# Side-chain chemistry of a minibinder for a Roadblock/LC7 protein

The target, a bacterial Roadblock/LC7 domain-containing protein: MSSADKMAVLSQIDGFMGAACFTPTGEVLALYGGEKIDLKSIGVLANNVLLNAQKASLEMGAGRGQMVHVEGERSEILVRCLNEGTDPLKSQPGKAHVHLVLVLAKDSSIGMAKLRIGSVIADLADSFRV

The starting binder, 75 residues long: MSRLAKELANFFIEEMEKHIKEHPDFEYTPEVIREMFRKLLRVAYRDYGFPLFSEEEIEDMLEYVVDAVQKLAAQ

Backbone model:
């Protein structure tokens, strides 16, 4: 099953606009949807936001940062990390480390989006263990 | 059932399909399925900001997921 196929279930979320899977360094692994948006550019920006939030979370004593939700005036953006490694900021050989970005219309089902992104990123981890 | 309730119930059924494949000897009684769904519901309220469903709607979801999961397990 391809990474795009695993992400296809995200289209069931009310308000779905697009999804993108990235390496922690910002390389695109897969895209799904996003015909009306610049999904690649949005994903790179969201990935950078997540990385900075993760560093801050550790400094604030909150532990590993797992997800960021941006409540925009025109859209909702979720970006989630799955990192199987022991270092919260580094990739470990043989362990999955992926980021999943989800772009939603305003007035979307955020609770369902959070549930779906968690399930989907776990499924994606099987594809990206090195 | 509301759209949100149906979405949550369908999410549960999909996750249970994975559970069935991973645990072929597990017994999926109605009581166990209902308990598993209620655990998801508690997590949905606590961690994912779901609005509270009415007791009538919860029972509709439970009947729906029990039927669906038992059919999947019987295959």
């Amino acid at each position: 099953m391809s990474s795009a196929d695993k992400m296809a279930v995200l289209s069931q979320i009310d308000g779905f606009m697009g999804a993108a899977c990235f390496t922690p360094t910002g390389e695109v692994l897969a895209l799904y949807g996003g015909e009306k948006i610049d999904l690649k550019s949005i994903g790179v920006l969201a990935n950078n936001v997540l990385l900075n939030a993760q560093k801050a979370s550790l400094e604030m004593g909150a532990g590993r940062g797992q997800m960021v939700h941006v409540e925009g005036e025109r859209s909702e953006i979720l970006v989630r990390c799955l990192n199987e490694g022991t270092d919260p900021l580094k990739s470990q050989p043989g362990k999955a480390h992926v980021h999943l970005v989800l772009v939603l219309a305003k007035d979307s089902s955020i609770g369902m989006a959070k549930l779906r992104i968690g399930s989907v990123i776990a499924d994606l981890a099987d594809s990206f263990r090195v | 059932m509301s759209r949100l309730a149906k979405e949550l119930a369908n999410f549960f059924i999909e996750e249970m399909e994975k559970h069935i494949k991973e645990h072929p000897d597990f017994e999926y009684t109605p009581e166990v399925i209902r308990e598993m769904f209620r655990k998801l519901l508690r997590v949905a309220y606590r961690d994912y900001g779901f609005p509270l469903f009415s007791e009538e709607e919860i029972e509709d979801m439970l009947e729906y997921v029990v039927d669906a999961v038992q059919k999947l397990a019987a295959q």

The site centres on a target helix, where Gly111, Met112 and Leu115 form a nonpolar patch alongside polar Lys114, Arg116, Ser119 and Asp123. Target loops add Asp14 and Ser109. The binder faces this surface with its first helix and a loop carrying Tyr48 and Phe50.

All structures and effects on binding here are computed, not measured. Each variant is compared with the reference, the best design so far.

## Acidic residues outside the contact surface

The first variant has aspartate in place of Glu27, a binder loop residue with no lasting target contact. The swap is predicted to leave an equally good binder. Aspartate keeps the charge and also stays clear of the target. The reference is unchanged.

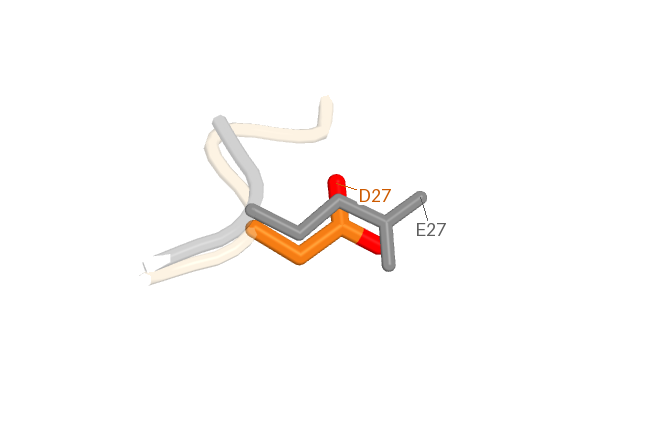
Aspartate in place of binder Glu27, old side chain gray and new orange; target residues, blue in close-ups, are too distant to appear here. Only one of the repeated predictions is pictured each time, with dashes for its possible hydrogen bonds; a bond that most other predictions lack is treated as absent in the text.

Next comes glutamate in place of Asp47, which sits in the binder's second helix without engaging the target. In this variant, the modelled interaction is preserved. The longer acid finds no partner either, and Asp47 stays.

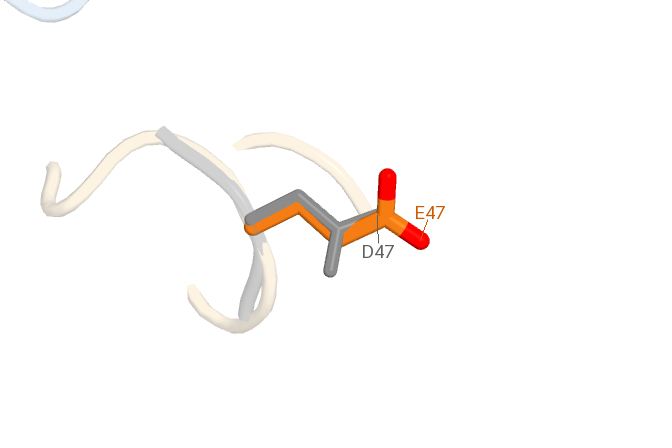
Glutamate in place of binder Asp47, with no target residue near enough to draw.

## The nonpolar patch and its rim

Binder Phe11, in the first helix, rests against target Met112, Leu115, Arg116 and Ser119. Introducing arginine in its place greatly decreases predicted affinity. The variant cannot be placed on the target with confidence, so its contacts are unknown. A positive charge probably suits neither the nonpolar patch nor neighbouring Arg116.

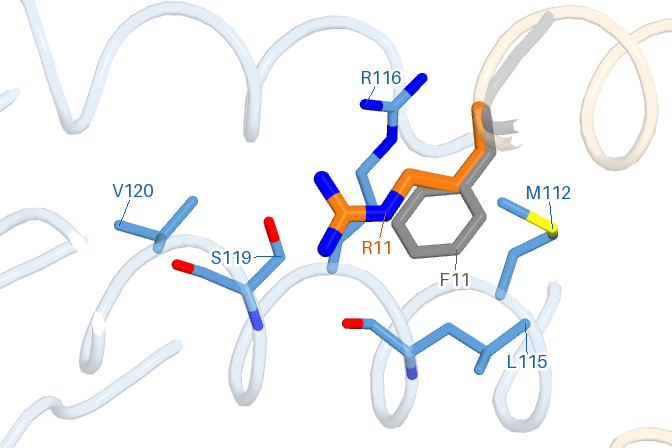
Arginine in place of binder Phe11, laid onto the reference pose, with target Met112, Leu115, Arg116, Ser119 and Val120.

Binder Phe50 covers target Gly111, Met112 and Leu115. Taken alone, asparagine in its place is expected to bind less tightly than the reference. Asparagine makes no steady contact, and binder Tyr48 leaves target Lys114 and Leu115, which binder Asp47 and Leu40 now touch, respectively. Binder Glu7 also comes near the like charge of target Asp14. Losing the ring apparently lets the binder shift.

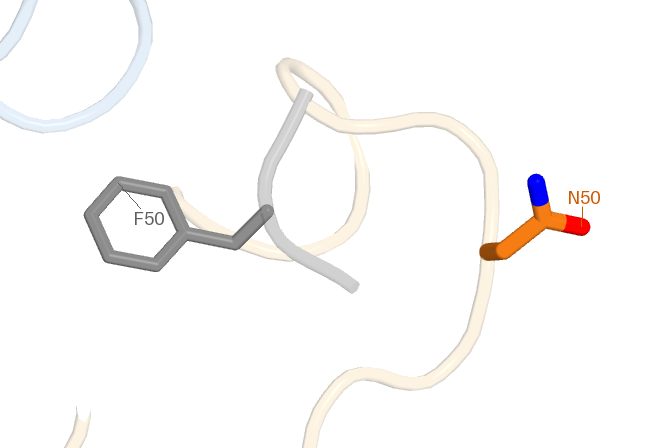
Asparagine in place of binder Phe50, with the reference laid onto the new pose and no target residue in range.

Binder Leu4, in the first helix, only grazes target Ser109 and Met112. Swapping in lysine gives a weaker predicted binder. Lysine holds no target contact, and binder Leu8 loses its packing against Met112, suggesting that Leu4 helps seat this end of the helix.

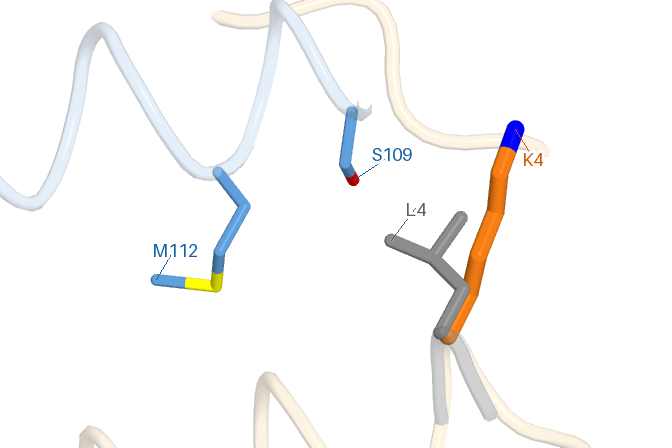
Lysine in place of binder Leu4, with target Ser109 and Met112.

One turn along, binder Glu7 lies against target Met112. With glutamine in place of Glu7, the modelled interaction is strengthened. Glutamine keeps that packing and adds a hydrogen bond to target Asp14. The likely reason is that an amide can donate a hydrogen bond to a carboxylate, which glutamate would repel. This variant becomes the reference, and Gln7 is carried forward.

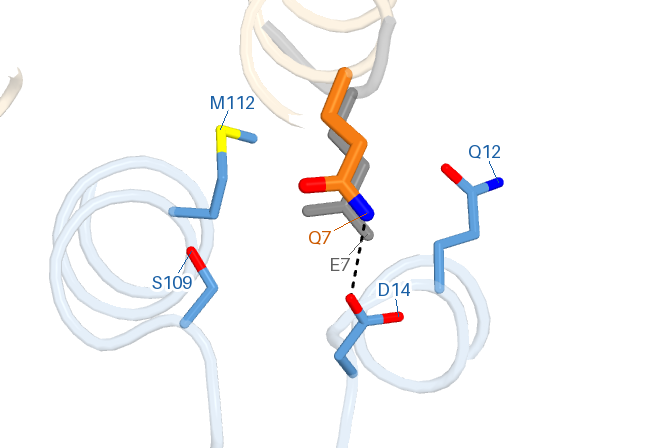
Glutamine in place of binder Glu7, with target Gln12, Asp14, Ser109 and Met112.

## In and around the aromatic contacts

Binder Leu52 occupies a loop and has no regular target partner. Introducing lysine in its place leaves computed affinity about unchanged. Lysine has no partner either, which may explain why its charge is tolerated. The reference keeps leucine.

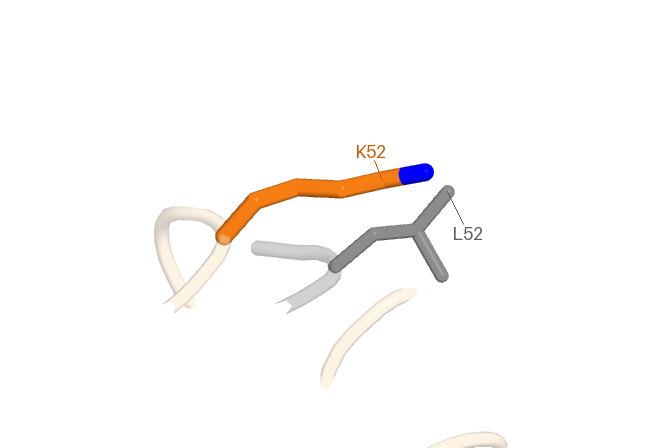
Lysine in place of binder Leu52, with no target residue close enough to show.

Another variant puts phenylalanine in place of binder Leu4, with its light touch on target Ser109 and Met112. This variant is predicted to bind far less tightly than the reference. The ring brushes only Ser109, a small change that does not explain so large a loss. Since lysine also fares poorly, the position may need leucine's shape as well as its nonpolar character.

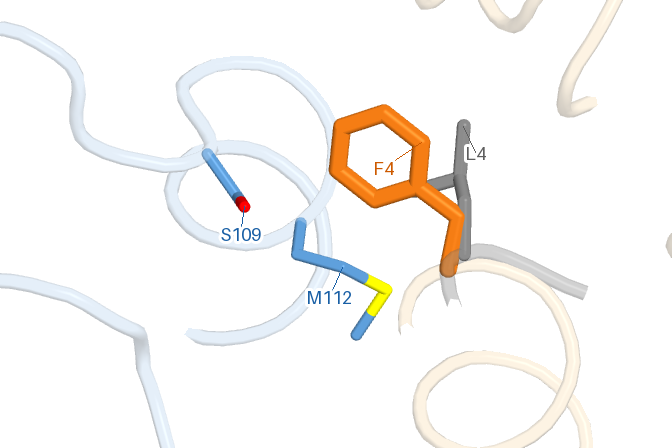
Phenylalanine in place of binder Leu4, with target Ser109 and Met112.

Glutamine in place of binder Phe50 replaces the ring lying over target Gly111, Met112 and Leu115. The swap is expected to leave a much weaker binder. Glutamine does not settle on the target. Binder Tyr48 trades target Lys114 and Leu115 for Gly111 and a hydrogen bond to the Met112 backbone, while binder Leu40 meets Leu115. Neither amide seems able to stand in for a broad nonpolar ring.

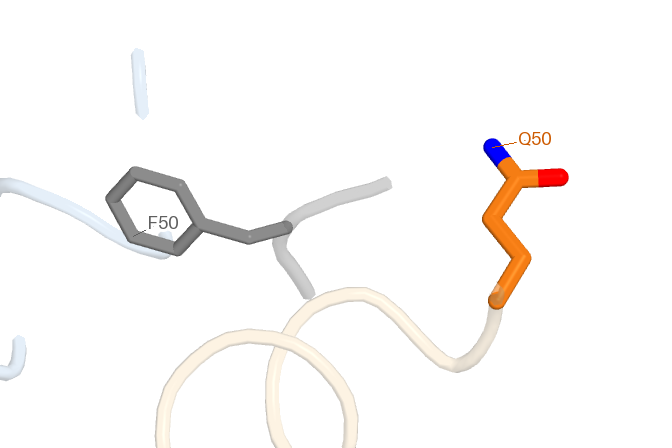
Glutamine in place of binder Phe50, with the reference laid onto the new pose and no target residue near enough to draw.

Leucine in place of binder Phe11 alters the side chain spanning target Met112, Leu115, Arg116 and Ser119. In this variant, the computed interaction is weakened. Leucine keeps all these partners except Ser119, and binder Gln7 loses its hydrogen bond to target Asp14. A smaller nonpolar group probably fills the space only partly.

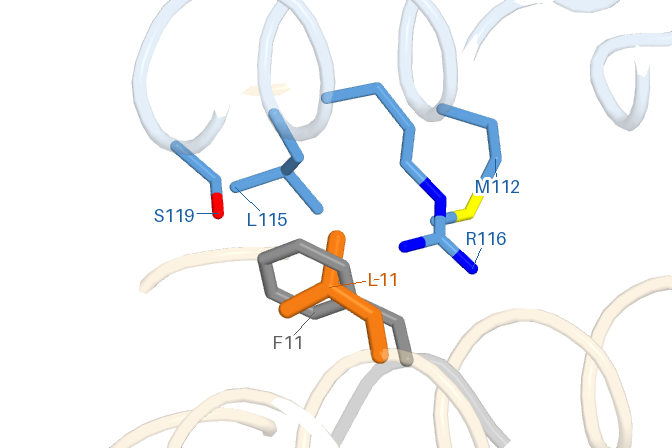
Leucine in place of binder Phe11, with target Met112, Leu115, Arg116 and Ser119.

Binder Leu40, in the second helix, makes no persistent target contact in the reference. Introducing phenylalanine in its place leaves predicted affinity essentially unchanged. The ring skims target Leu115 while binder Phe11 loses contact with target Met112, so gain and loss may cancel. The mutation is not kept.

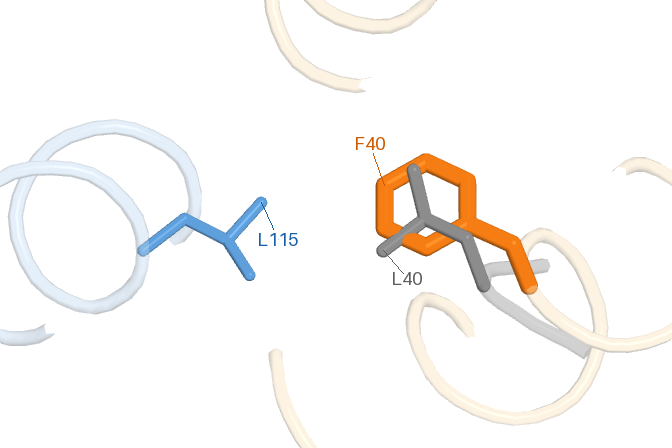
Phenylalanine in place of binder Leu40, with target Leu115.

Tyrosine in place of binder Phe11 adds a hydroxyl to the ring that meets target Met112, Leu115, Arg116 and Ser119. On its own, this mutation is expected to loosen binding. Tyrosine retains only Leu115 and Arg116, perhaps because accommodating the polar hydroxyl displaces the ring.

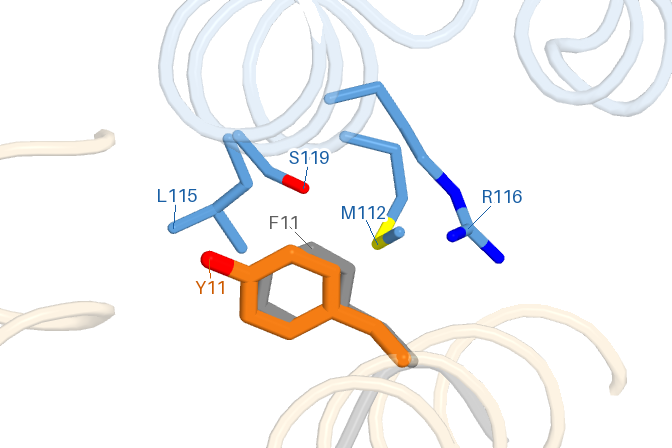
Tyrosine in place of binder Phe11, with target Met112, Leu115, Arg116 and Ser119.

Valine in place of binder Leu40 shortens a side chain with no steady hold on the target. The swap yields a weaker binder in the prediction. Valine has no target partner either, so contacts offer no explanation. Smaller and branched near the backbone, it may support the binder's helix less well than leucine or phenylalanine.

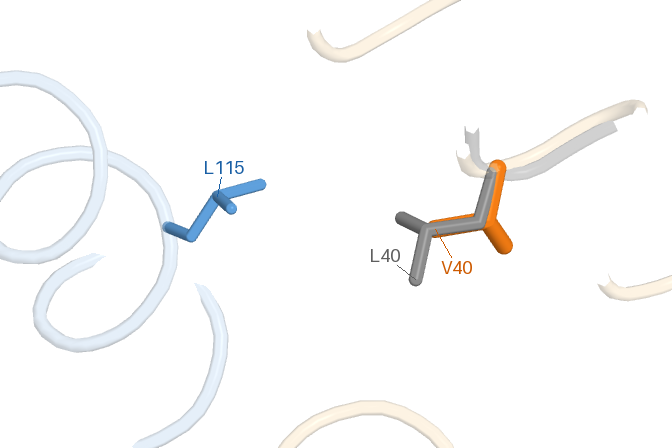
Valine in place of binder Leu40, with target Leu115.

## Polar contacts of the first helix

Binder Glu15 forms a hydrogen bond with target Ser119. With alanine in place of Glu15, the modelled interaction is weakened. Alanine cannot make that bond, and binder Lys18 loses its own bond to Ser119. Glutamate may therefore both engage the target and position the lysine.

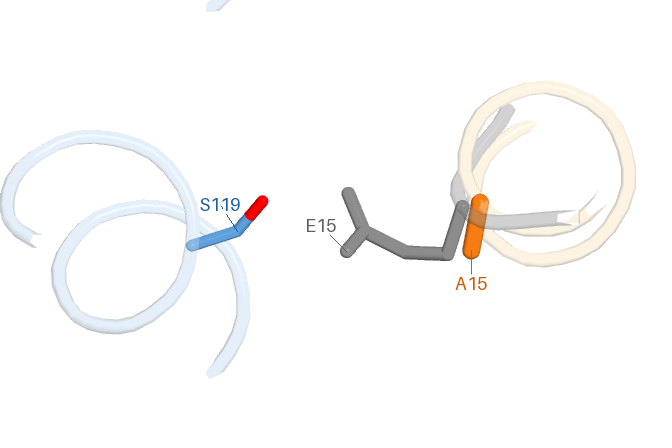
Alanine in place of binder Glu15, with target Ser119.

Proline in place of binder Glu15 replaces the same partner of target Ser119. Introducing it decreases predicted affinity. Proline makes no stable contact, binder Lys18 loses both its bond to Ser119 and its salt bridge with target Asp123, and binder Leu8 leaves target Met112. Besides removing the acid, proline probably distorts the helix.

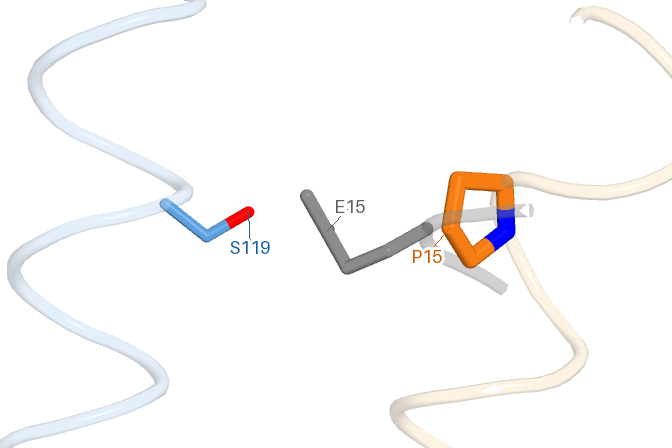
Proline in place of binder Glu15, with target Ser119.

Binder Glu14 forms a salt bridge with target Arg116. Taken alone, aspartate in its place is predicted to bind more tightly than the reference. The salt bridge persists, so this contact alone does not explain the gain, though a shorter acid may give up less freedom on pairing. This variant becomes the reference.

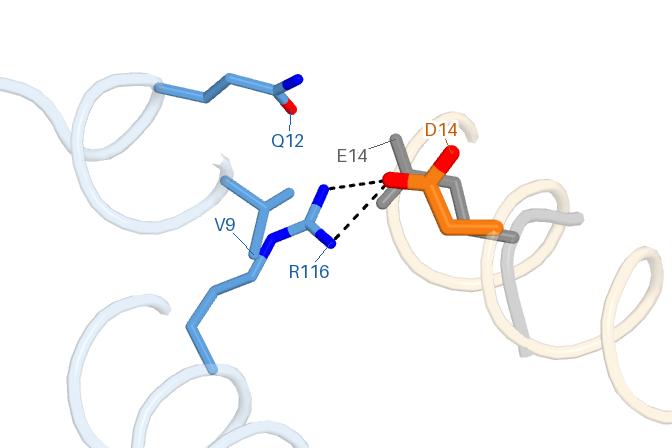
Aspartate in place of binder Glu14, with target Val9, Gln12 and Arg116.

## The whole interface

The best design overall has glutamine in place of Glu7 and aspartate in place of Glu14. Its interface is confidently modelled, and its predicted binding is far better than the starting binder's.

Its sequence: MSRLAKQLANFFIDEMEKHIKEHPDFEYTPEVIREMFRKLLRVAYRDYGFPLFSEEEIEDMLEYVVDAVQKLAAQ

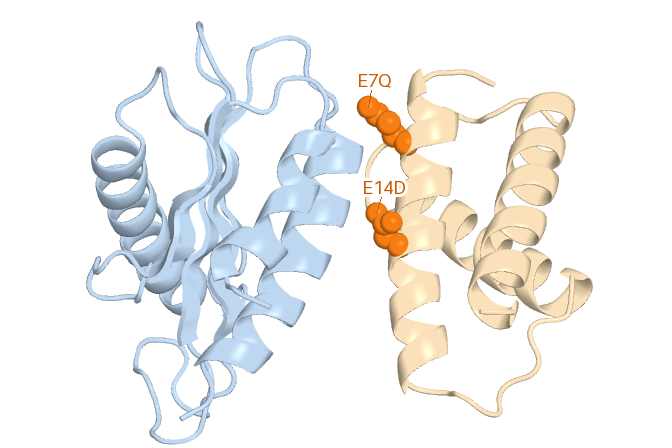
The final complex, target pale blue and binder pale orange, with side chains that differ from the start as orange spheres.

The predictions favor phenylalanine at binder positions 11 and 50, covering the patch around target Met112 and Leu115. Binder Leu8 and Tyr48 pack alongside, and binder Arg3 pairs with target Asp14, although no variant mutates these three.

Around this core, they favor matched polar groups on the binder: an amide at position 7 for target Asp14, a short acid at 14 for target Arg116, and glutamate at 15 for target Ser119, with binder Lys18 reaching Ser119 and Asp123. Supporting positions matter despite little contact, with leucine preferred at 4 and leucine or phenylalanine at 40.

The binder changes to avoid, by these predictions, are amides at 50; arginine, leucine or even tyrosine at 11; lysine or phenylalanine at 4; valine at 40; and alanine or proline at 15.